User: The target is the ribonuclease VapC from Burkholderiales, possibly a single domain of it, and the binder is a nanobody.
Target sequence: MSLVHIDTSVLAKRYLHEPGSGEVDAMLAREDLRFGISDLVLVEMESIVARRRREPGGSAIDAAAIRLRLDGDLRTGFFHIVTLNASVLAEAQRLIAEASGGLSTLDSLHLASACTSGANILATDDRQLGRAARAVGLDVISFI
Starting nanobody: EVQLVESGGGLVQAGGSLRLSCVASGITLDGRFLAWYRQPPGNERDWVATILGSFRSYADSVKGRFTVSRDNAKNTLYLQMNSLEPEDTATYYCWDLKSNIWGQGTLVTVSS

Predicted starting complex, target first:
Amino acid sequence: MSLVHIDTSVLAKRYLHEPGSGEVDAMLAREDLRFGISDLVLVEMESIVARRRREPGGSAIDAAAIRLRLDGDLRTGFFHIVTLNASVLAEAQRLIAEASGGLSTLDSLHLASACTSGANILATDDRQLGRAARAVGLDVISFI
Amino acid sequence: EVQLVESGGGLVQAGGSLRLSCVASGITLDGRFLAWYRQPPGNERDWVATILGSFRSYADSVKGRFTVSRDNAKNTLYLQMNSLEPEDTATYYCWDLKSNIWGQGTLVTVSS
């Protein structure tokens, strides 16, 4: 049974209705996969929701409902949570140092979390992160 | 339009082998998350096998007997089924995650 690490770009599709959400739901319903996230997701999801609420039409987004749904998934153990510990930070530093095309701090933490947790697959819609993941031997799922 | 078409089903004796094919049009299968499912008569659809890049996984009931593979030049997904048992009797479907499209299925009947 393989572990899929999910970054925030894909995870957002579970909680915000947008193109690709149906396909993300189909992935999350699979019984042959387990799903991991970084605990960084708590901050990143808050940031995404706050940004979208500042955009035209964004006042309709119910941030409290999104927090409640995410908290529910965390409480029930739906996701394997990777803690940002010294091992993850060291791996992220190494990944940034070796990335030929540039790798942001946040992307390096997701990739490091995937690597240190033993994930086989990274689910991301970020092209730079996807390329970095393939360079270190992970398969990539994208919904764009 | 994305379309998946399965073939290669039929009647086979227990212990025999079959290879199913799933030909894709409207998409390129290379790099895609693809799966085989089966629906035994009167039962729900069950997962059989998954392929993504070098990653392969199998349901416990078929592990060691079934092999999933892909031929990118033919844009075709395969399921090699060996040591078939009557319990493998089902309609077999291929599925593409990114499009969330199913094929129409191919019937496999394994006689005792």
Where does the nanobody sit?

Expert: Against the target's helix around Ala26 and Met27, the loop carrying Arg30 and Asp32, and the C-terminal stretch from Asp139 to Ile144. All three CDRs make contact, as do framework residues Tyr37 and Trp47. Numbering is sequential along each chain, not by an antibody scheme. Every structure and binding outcome here is computed rather than measured.

User: Call the best design so far the parent. Does p.Gly31Tyr with p.Gly53Arg bind more tightly or more loosely than this first parent?

Expert: More loosely, by prediction, so the parent stays. In CDR1, Tyr31 only brushes target Arg134 and Val140, adding little over glycine. In CDR2, Arg53 brings a positive charge near target Arg134. Binder Ser54 gains hydrogen bonds to target Asp139, but binder Leu52 loses its packing against target Ile141. Charge repulsion may contribute, though the two replacements aren't separated.

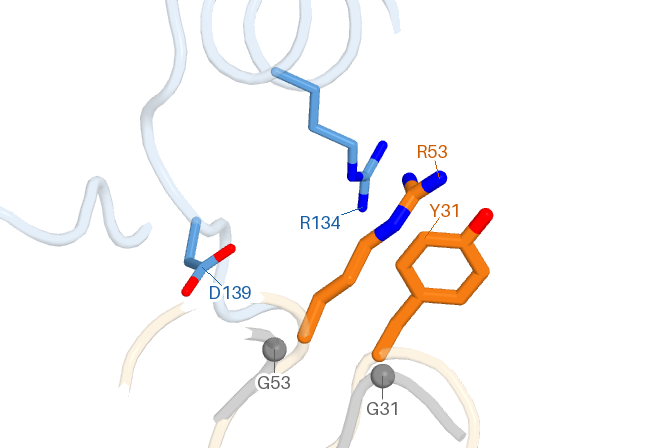
Replacements p.Gly53Arg and p.Gly31Tyr near target Arg134 and Asp139, with old side chains gray, new ones orange and target residues blue. Dashes in these pictures mark polar contacts in a single prediction; some don't hold up in repeat predictions, and the text doesn't count them.

User: Would p.Leu52Ile hurt binding?

Expert: Yes, it's predicted to hurt badly, and it's dropped. Leu52 in CDR2 rests against target Ile121, Asp139 and Ile141, whereas the isoleucine design has no reliable pose. Isoleucine is just as hydrophobic but branches closer to the backbone, so shape probably matters here.

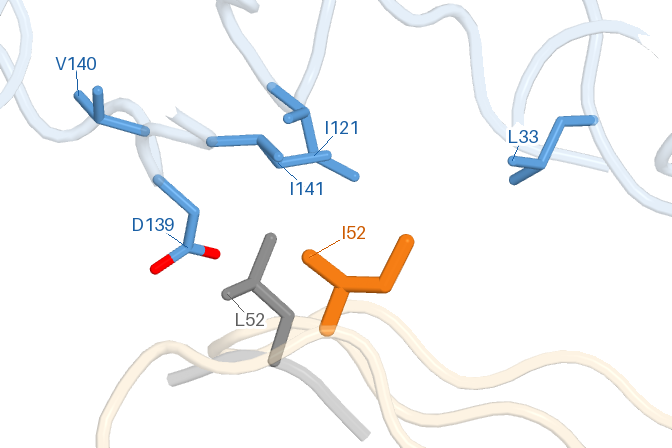
Replacement p.Leu52Ile with target Ile121, Asp139 and Ile141.

User: Should p.Thr50Val with p.Ser99Thr go into affinity maturation?

Expert: Yes, the pair is predicted to boost binding, and this design becomes the parent. Thr50 in CDR2 hydrogen-bonds to target Arg30 and Asp32; valine, similar in size but lacking the hydroxyl, only grazes them. Position 99 in CDR3 skims target Glu23 before and after. The contacts don't explain the gain, and neither replacement can take the credit alone.

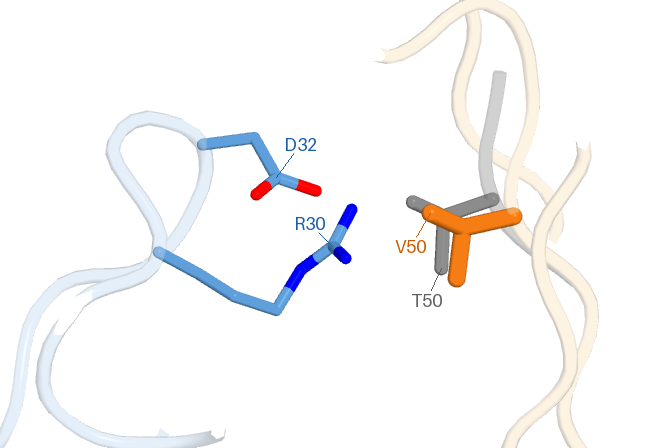
Replacement p.Thr50Val beside target Arg30 and Asp32.

User: Is binding tighter or looser with p.Ala35Thr and p.Thr99Ile?

Expert: Far looser in the prediction, so neither is kept. Binder Ala35 in CDR1 lightly touches target Arg30, as binder Thr99 does target Glu23, and the new design can't be placed with confidence. Both side chains grow, so crowding is possible, but either could be responsible.

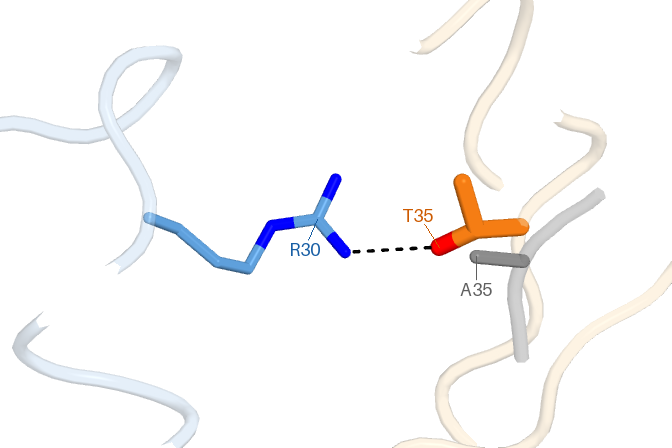
Replacement p.Ala35Thr beside target Arg30.

User: Does p.Phe33Tyr harm the nanobody's hold on the target?

Expert: Yes, severely, according to the model, and Phe33 stays. This CDR1 ring lies against target Arg30, Leu33 and Ile141; with tyrosine, no dependable pose emerges. The only addition is a hydroxyl, which may lack room or a hydrogen-bond partner in this largely hydrophobic spot.

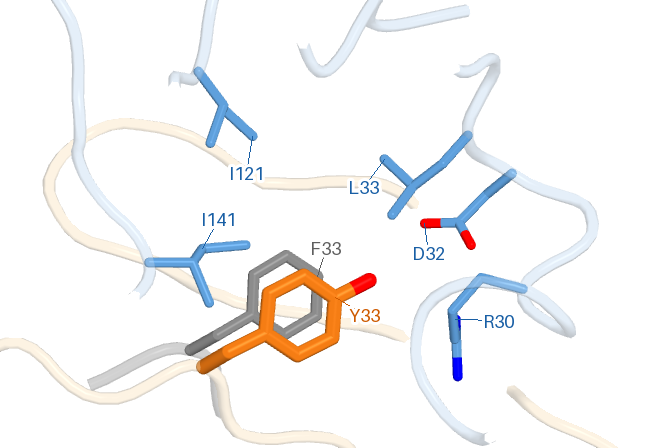
Replacement p.Phe33Tyr with target Arg30, Leu33 and Ile141.

User: Is p.Lys98Arg worth taking into maturation?

Expert: It's optional: predicted binding is about the same, and the parent keeps lysine. Lys98 in CDR3 packs against target Ile144 and hydrogen-bonds to its backbone. Arginine makes only glancing contacts with target Glu23, Ser142, Phe143 and Ile144. Keeping a long, positive side chain near the target's C-terminus may matter more than that particular bond.

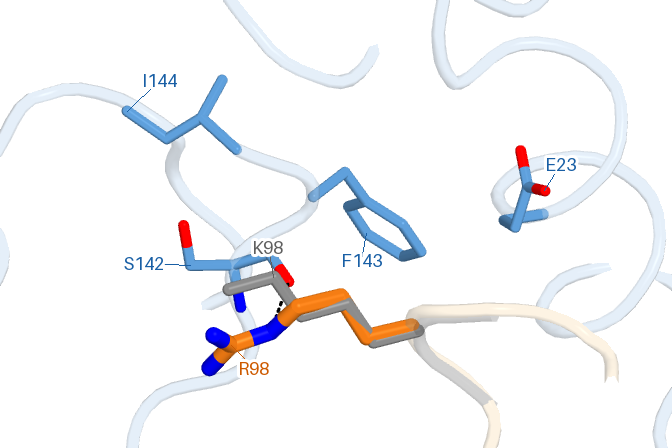
Replacement p.Lys98Arg with target Glu23, Ser142, Phe143 and Ile144.

User: Does p.Gly53Gln bind more tightly or more loosely than the parent?

Expert: Much more tightly, by prediction, making it the new parent. Glycine hardly reaches target Asp139. Gln53 packs against target Arg134 and Asp139, hydrogen-bonds to Asp139 through backbone, and bonds to the backbone of target Val140. Binder Ser54 also gains a hydrogen bond to Asp139, and binder Phe55 now packs against it. Glutamine plausibly supplies reach and a polar tip without the positive charge arginine brings here.

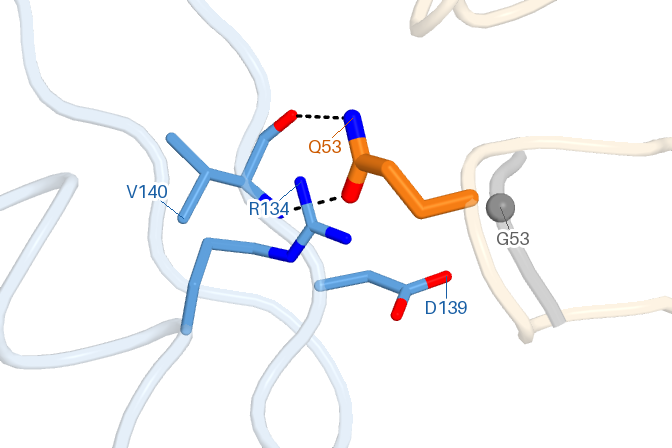
Replacement p.Gly53Gln with target Arg134, Asp139 and Val140.

User: Would p.Gln53Phe together with p.Lys98Leu hurt?

Expert: Yes, a large loss is predicted, so both are discarded. Gln53's bonds to target Asp139 and Val140 and Lys98's bond to target Ile144 give way to an unresolved pose. Neither new side chain can hydrogen-bond, which may matter, but their effects can't be told apart.

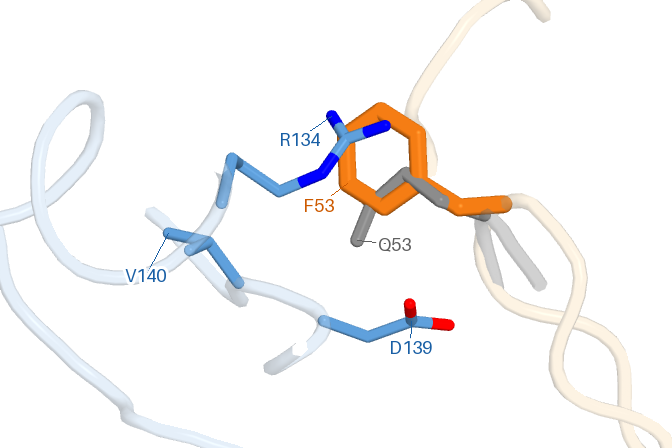
Replacement p.Gln53Phe, laid onto the parent's pose, with target Arg134, Asp139 and Val140.

User: Should p.Leu97Val go forward?

Expert: No, it's expected to undermine binding heavily. Leu97 in CDR3 nestles among target Ala26, Met27, Ile141 and Phe143, while the valine design finds no convincing placement. Valine is shorter and branches earlier, so it probably fits this hydrophobic patch poorly.

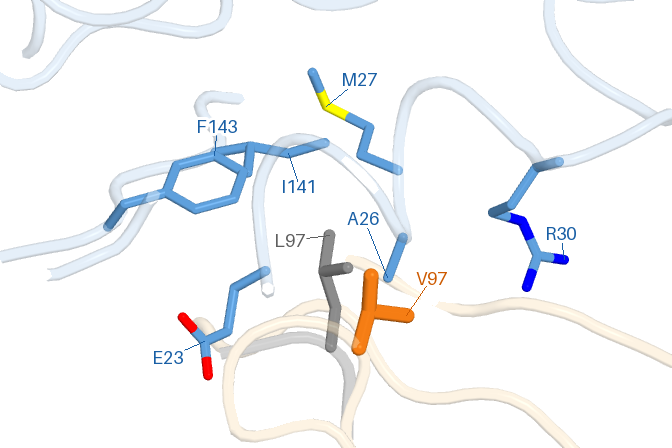
Replacement p.Leu97Val, laid onto the parent's pose, with target Ala26, Met27, Ile141 and Phe143.

User: What about p.Val50His with p.Asn100Tyr: tighter or looser?

Expert: Much looser, the model says, and the parent stands. Binder Val50 grazes target Arg30 and Asp32, and Asn100 in CDR3 packs against target Glu23. With rings at both positions, the pose is uncertain. Added bulk at either could be the cause.

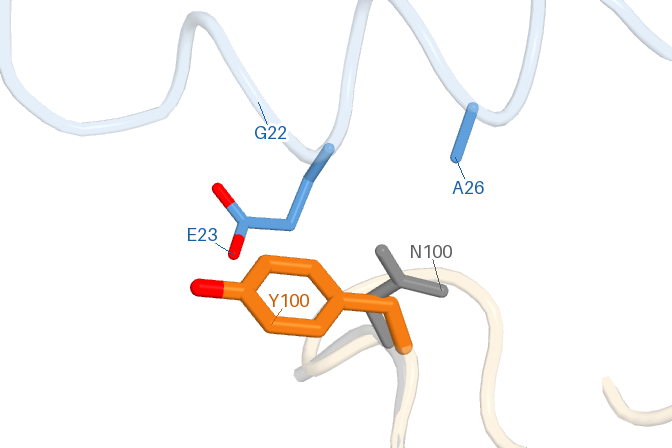
Replacement p.Asn100Tyr, laid onto the parent's pose, with target Gly22, Glu23 and Ala26.

User: Would p.Ser54Lys weaken binding?

Expert: No, it's predicted to have no real effect, and serine is retained. Ser54 in CDR2 hydrogen-bonds to target Asp139 through both side chain and backbone. Lysine keeps the backbone bond and trades the other for one to the backbone of target Gly137, while binder Gln53 stops packing against target Arg134. The gains and losses may roughly cancel.

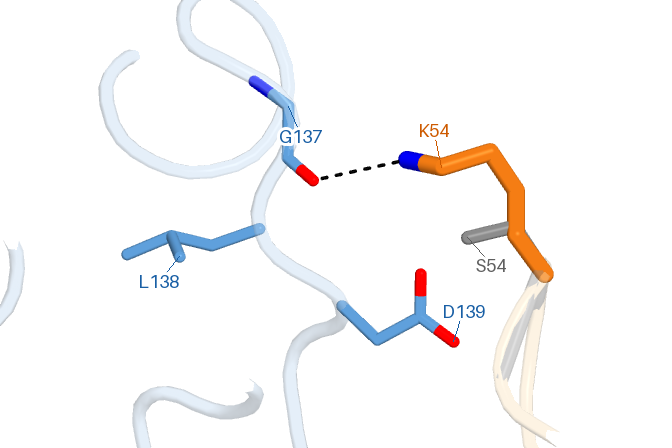
Replacement p.Ser54Lys with target Gly137, Leu138 and Asp139.

User: Do p.Trp95Thr and p.Leu97Phe belong in the maturation round?

Expert: No, together they're predicted to weaken binding sharply. In the parent's CDR3, Trp95 lies against target Arg30 and Leu97 occupies the patch around target Met27 and Ile141. The new design has no trustworthy pose. Threonine removes a broad ring from beside the arginine, and phenylalanine may be the wrong shape for the patch; either could account for it.

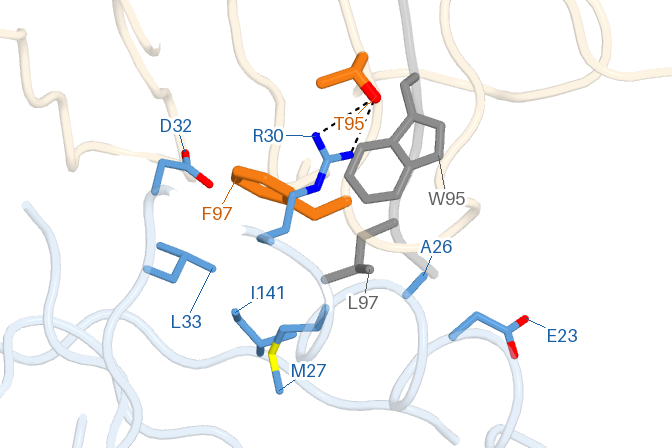
Replacements p.Leu97Phe and p.Trp95Thr with target Ala26, Met27, Arg30 and Ile141.

User: Is the p.Gln53Ser design tighter or looser than the parent?

Expert: Far looser in the model, so glutamine stays. Serine only skims target Asp139, giving up the packing against target Arg134 and the hydrogen bonds to Asp139 and Val140. Binder Leu52 also loses packing against target Val140, and binder Lys98 against target Ile144. Polarity alone seems insufficient without glutamine's length.

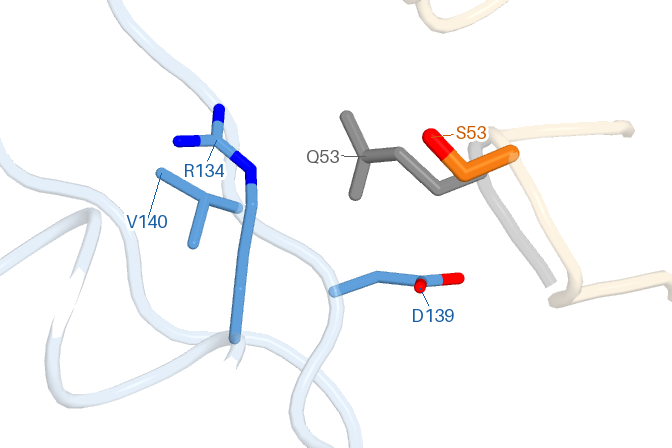
Replacement p.Gln53Ser with target Arg134, Asp139 and Val140.

User: Would p.Lys98Pro with p.Asn100Tyr do harm?

Expert: Yes, a great deal is predicted, and neither is adopted. Lys98 holds target Ile144 and Asn100 meets target Glu23, but the new design has no credible pose. Proline lacks lysine's amine and may distort CDR3. Tyr100 now appears in two designs with large predicted losses, though never alone, so its role is unsettled.

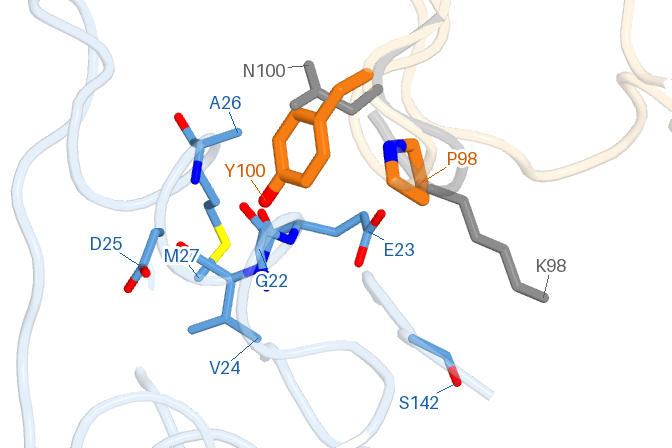
Replacements p.Asn100Tyr and p.Lys98Pro, laid onto the parent's pose, with target Glu23, Ala26 and Ser142.

User: Should p.Thr99His be included in maturation?

Expert: No, it's predicted to reduce binding. Threonine and histidine both make only faint contact with target Glu23, so the contacts don't account for the drop.

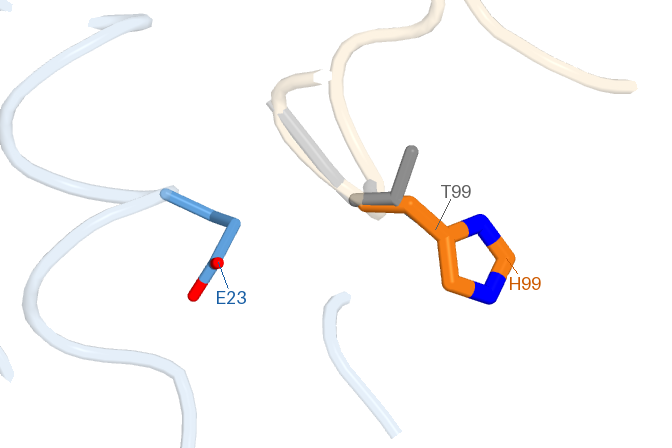
Replacement p.Thr99His beside target Glu23.

User: Which design is best overall?

Expert: The one carrying p.Thr50Val, p.Gly53Gln and p.Ser99Thr. It is predicted to bind far better than the starting nanobody, and its interface is modelled with confidence.
Final sequence: EVQLVESGGGLVQAGGSLRLSCVASGITLDGRFLAWYRQPPGNERDWVAVILQSFRSYADSVKGRFTVSRDNAKNTLYLQMNSLEPEDTATYYCWDLKTNIWGQGTLVTVSS

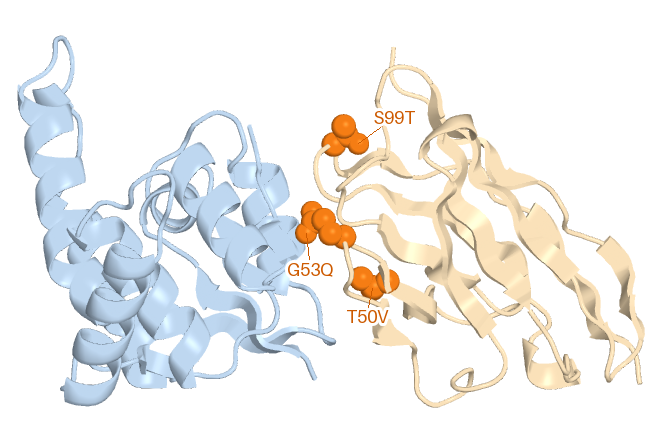
The final complex, with the target pale blue, the binder pale orange and side chains that differ from the start as orange spheres.

User: So what does this target want from a binder?

Expert: The predictions favor closely fitted hydrophobic side chains around target Ile141: binder Phe33, Leu52 and Leu97, where even tyrosine, isoleucine and valine, respectively, fare very poorly. Binder Tyr37 and Trp95 meet target Arg30, and binder Trp47 and Phe55 add packing, though none is varied alone.

At the target's Asp139–Val140 strand, they favor a long, neutral hydrogen-bonding side chain at binder position 53, with glutamine far ahead of glycine or serine. Binder position 54 accepts serine or lysine, and 98 accepts lysine or arginine. Valine at 50 and threonine at 99 are favored as a pair.

They argue against reshaping the hydrophobic contacts or putting histidine at 99. On weaker evidence from paired replacements, they also disfavor arginine or phenylalanine at 53, leucine or proline at 98, and extra bulk at 35, 50 or 100.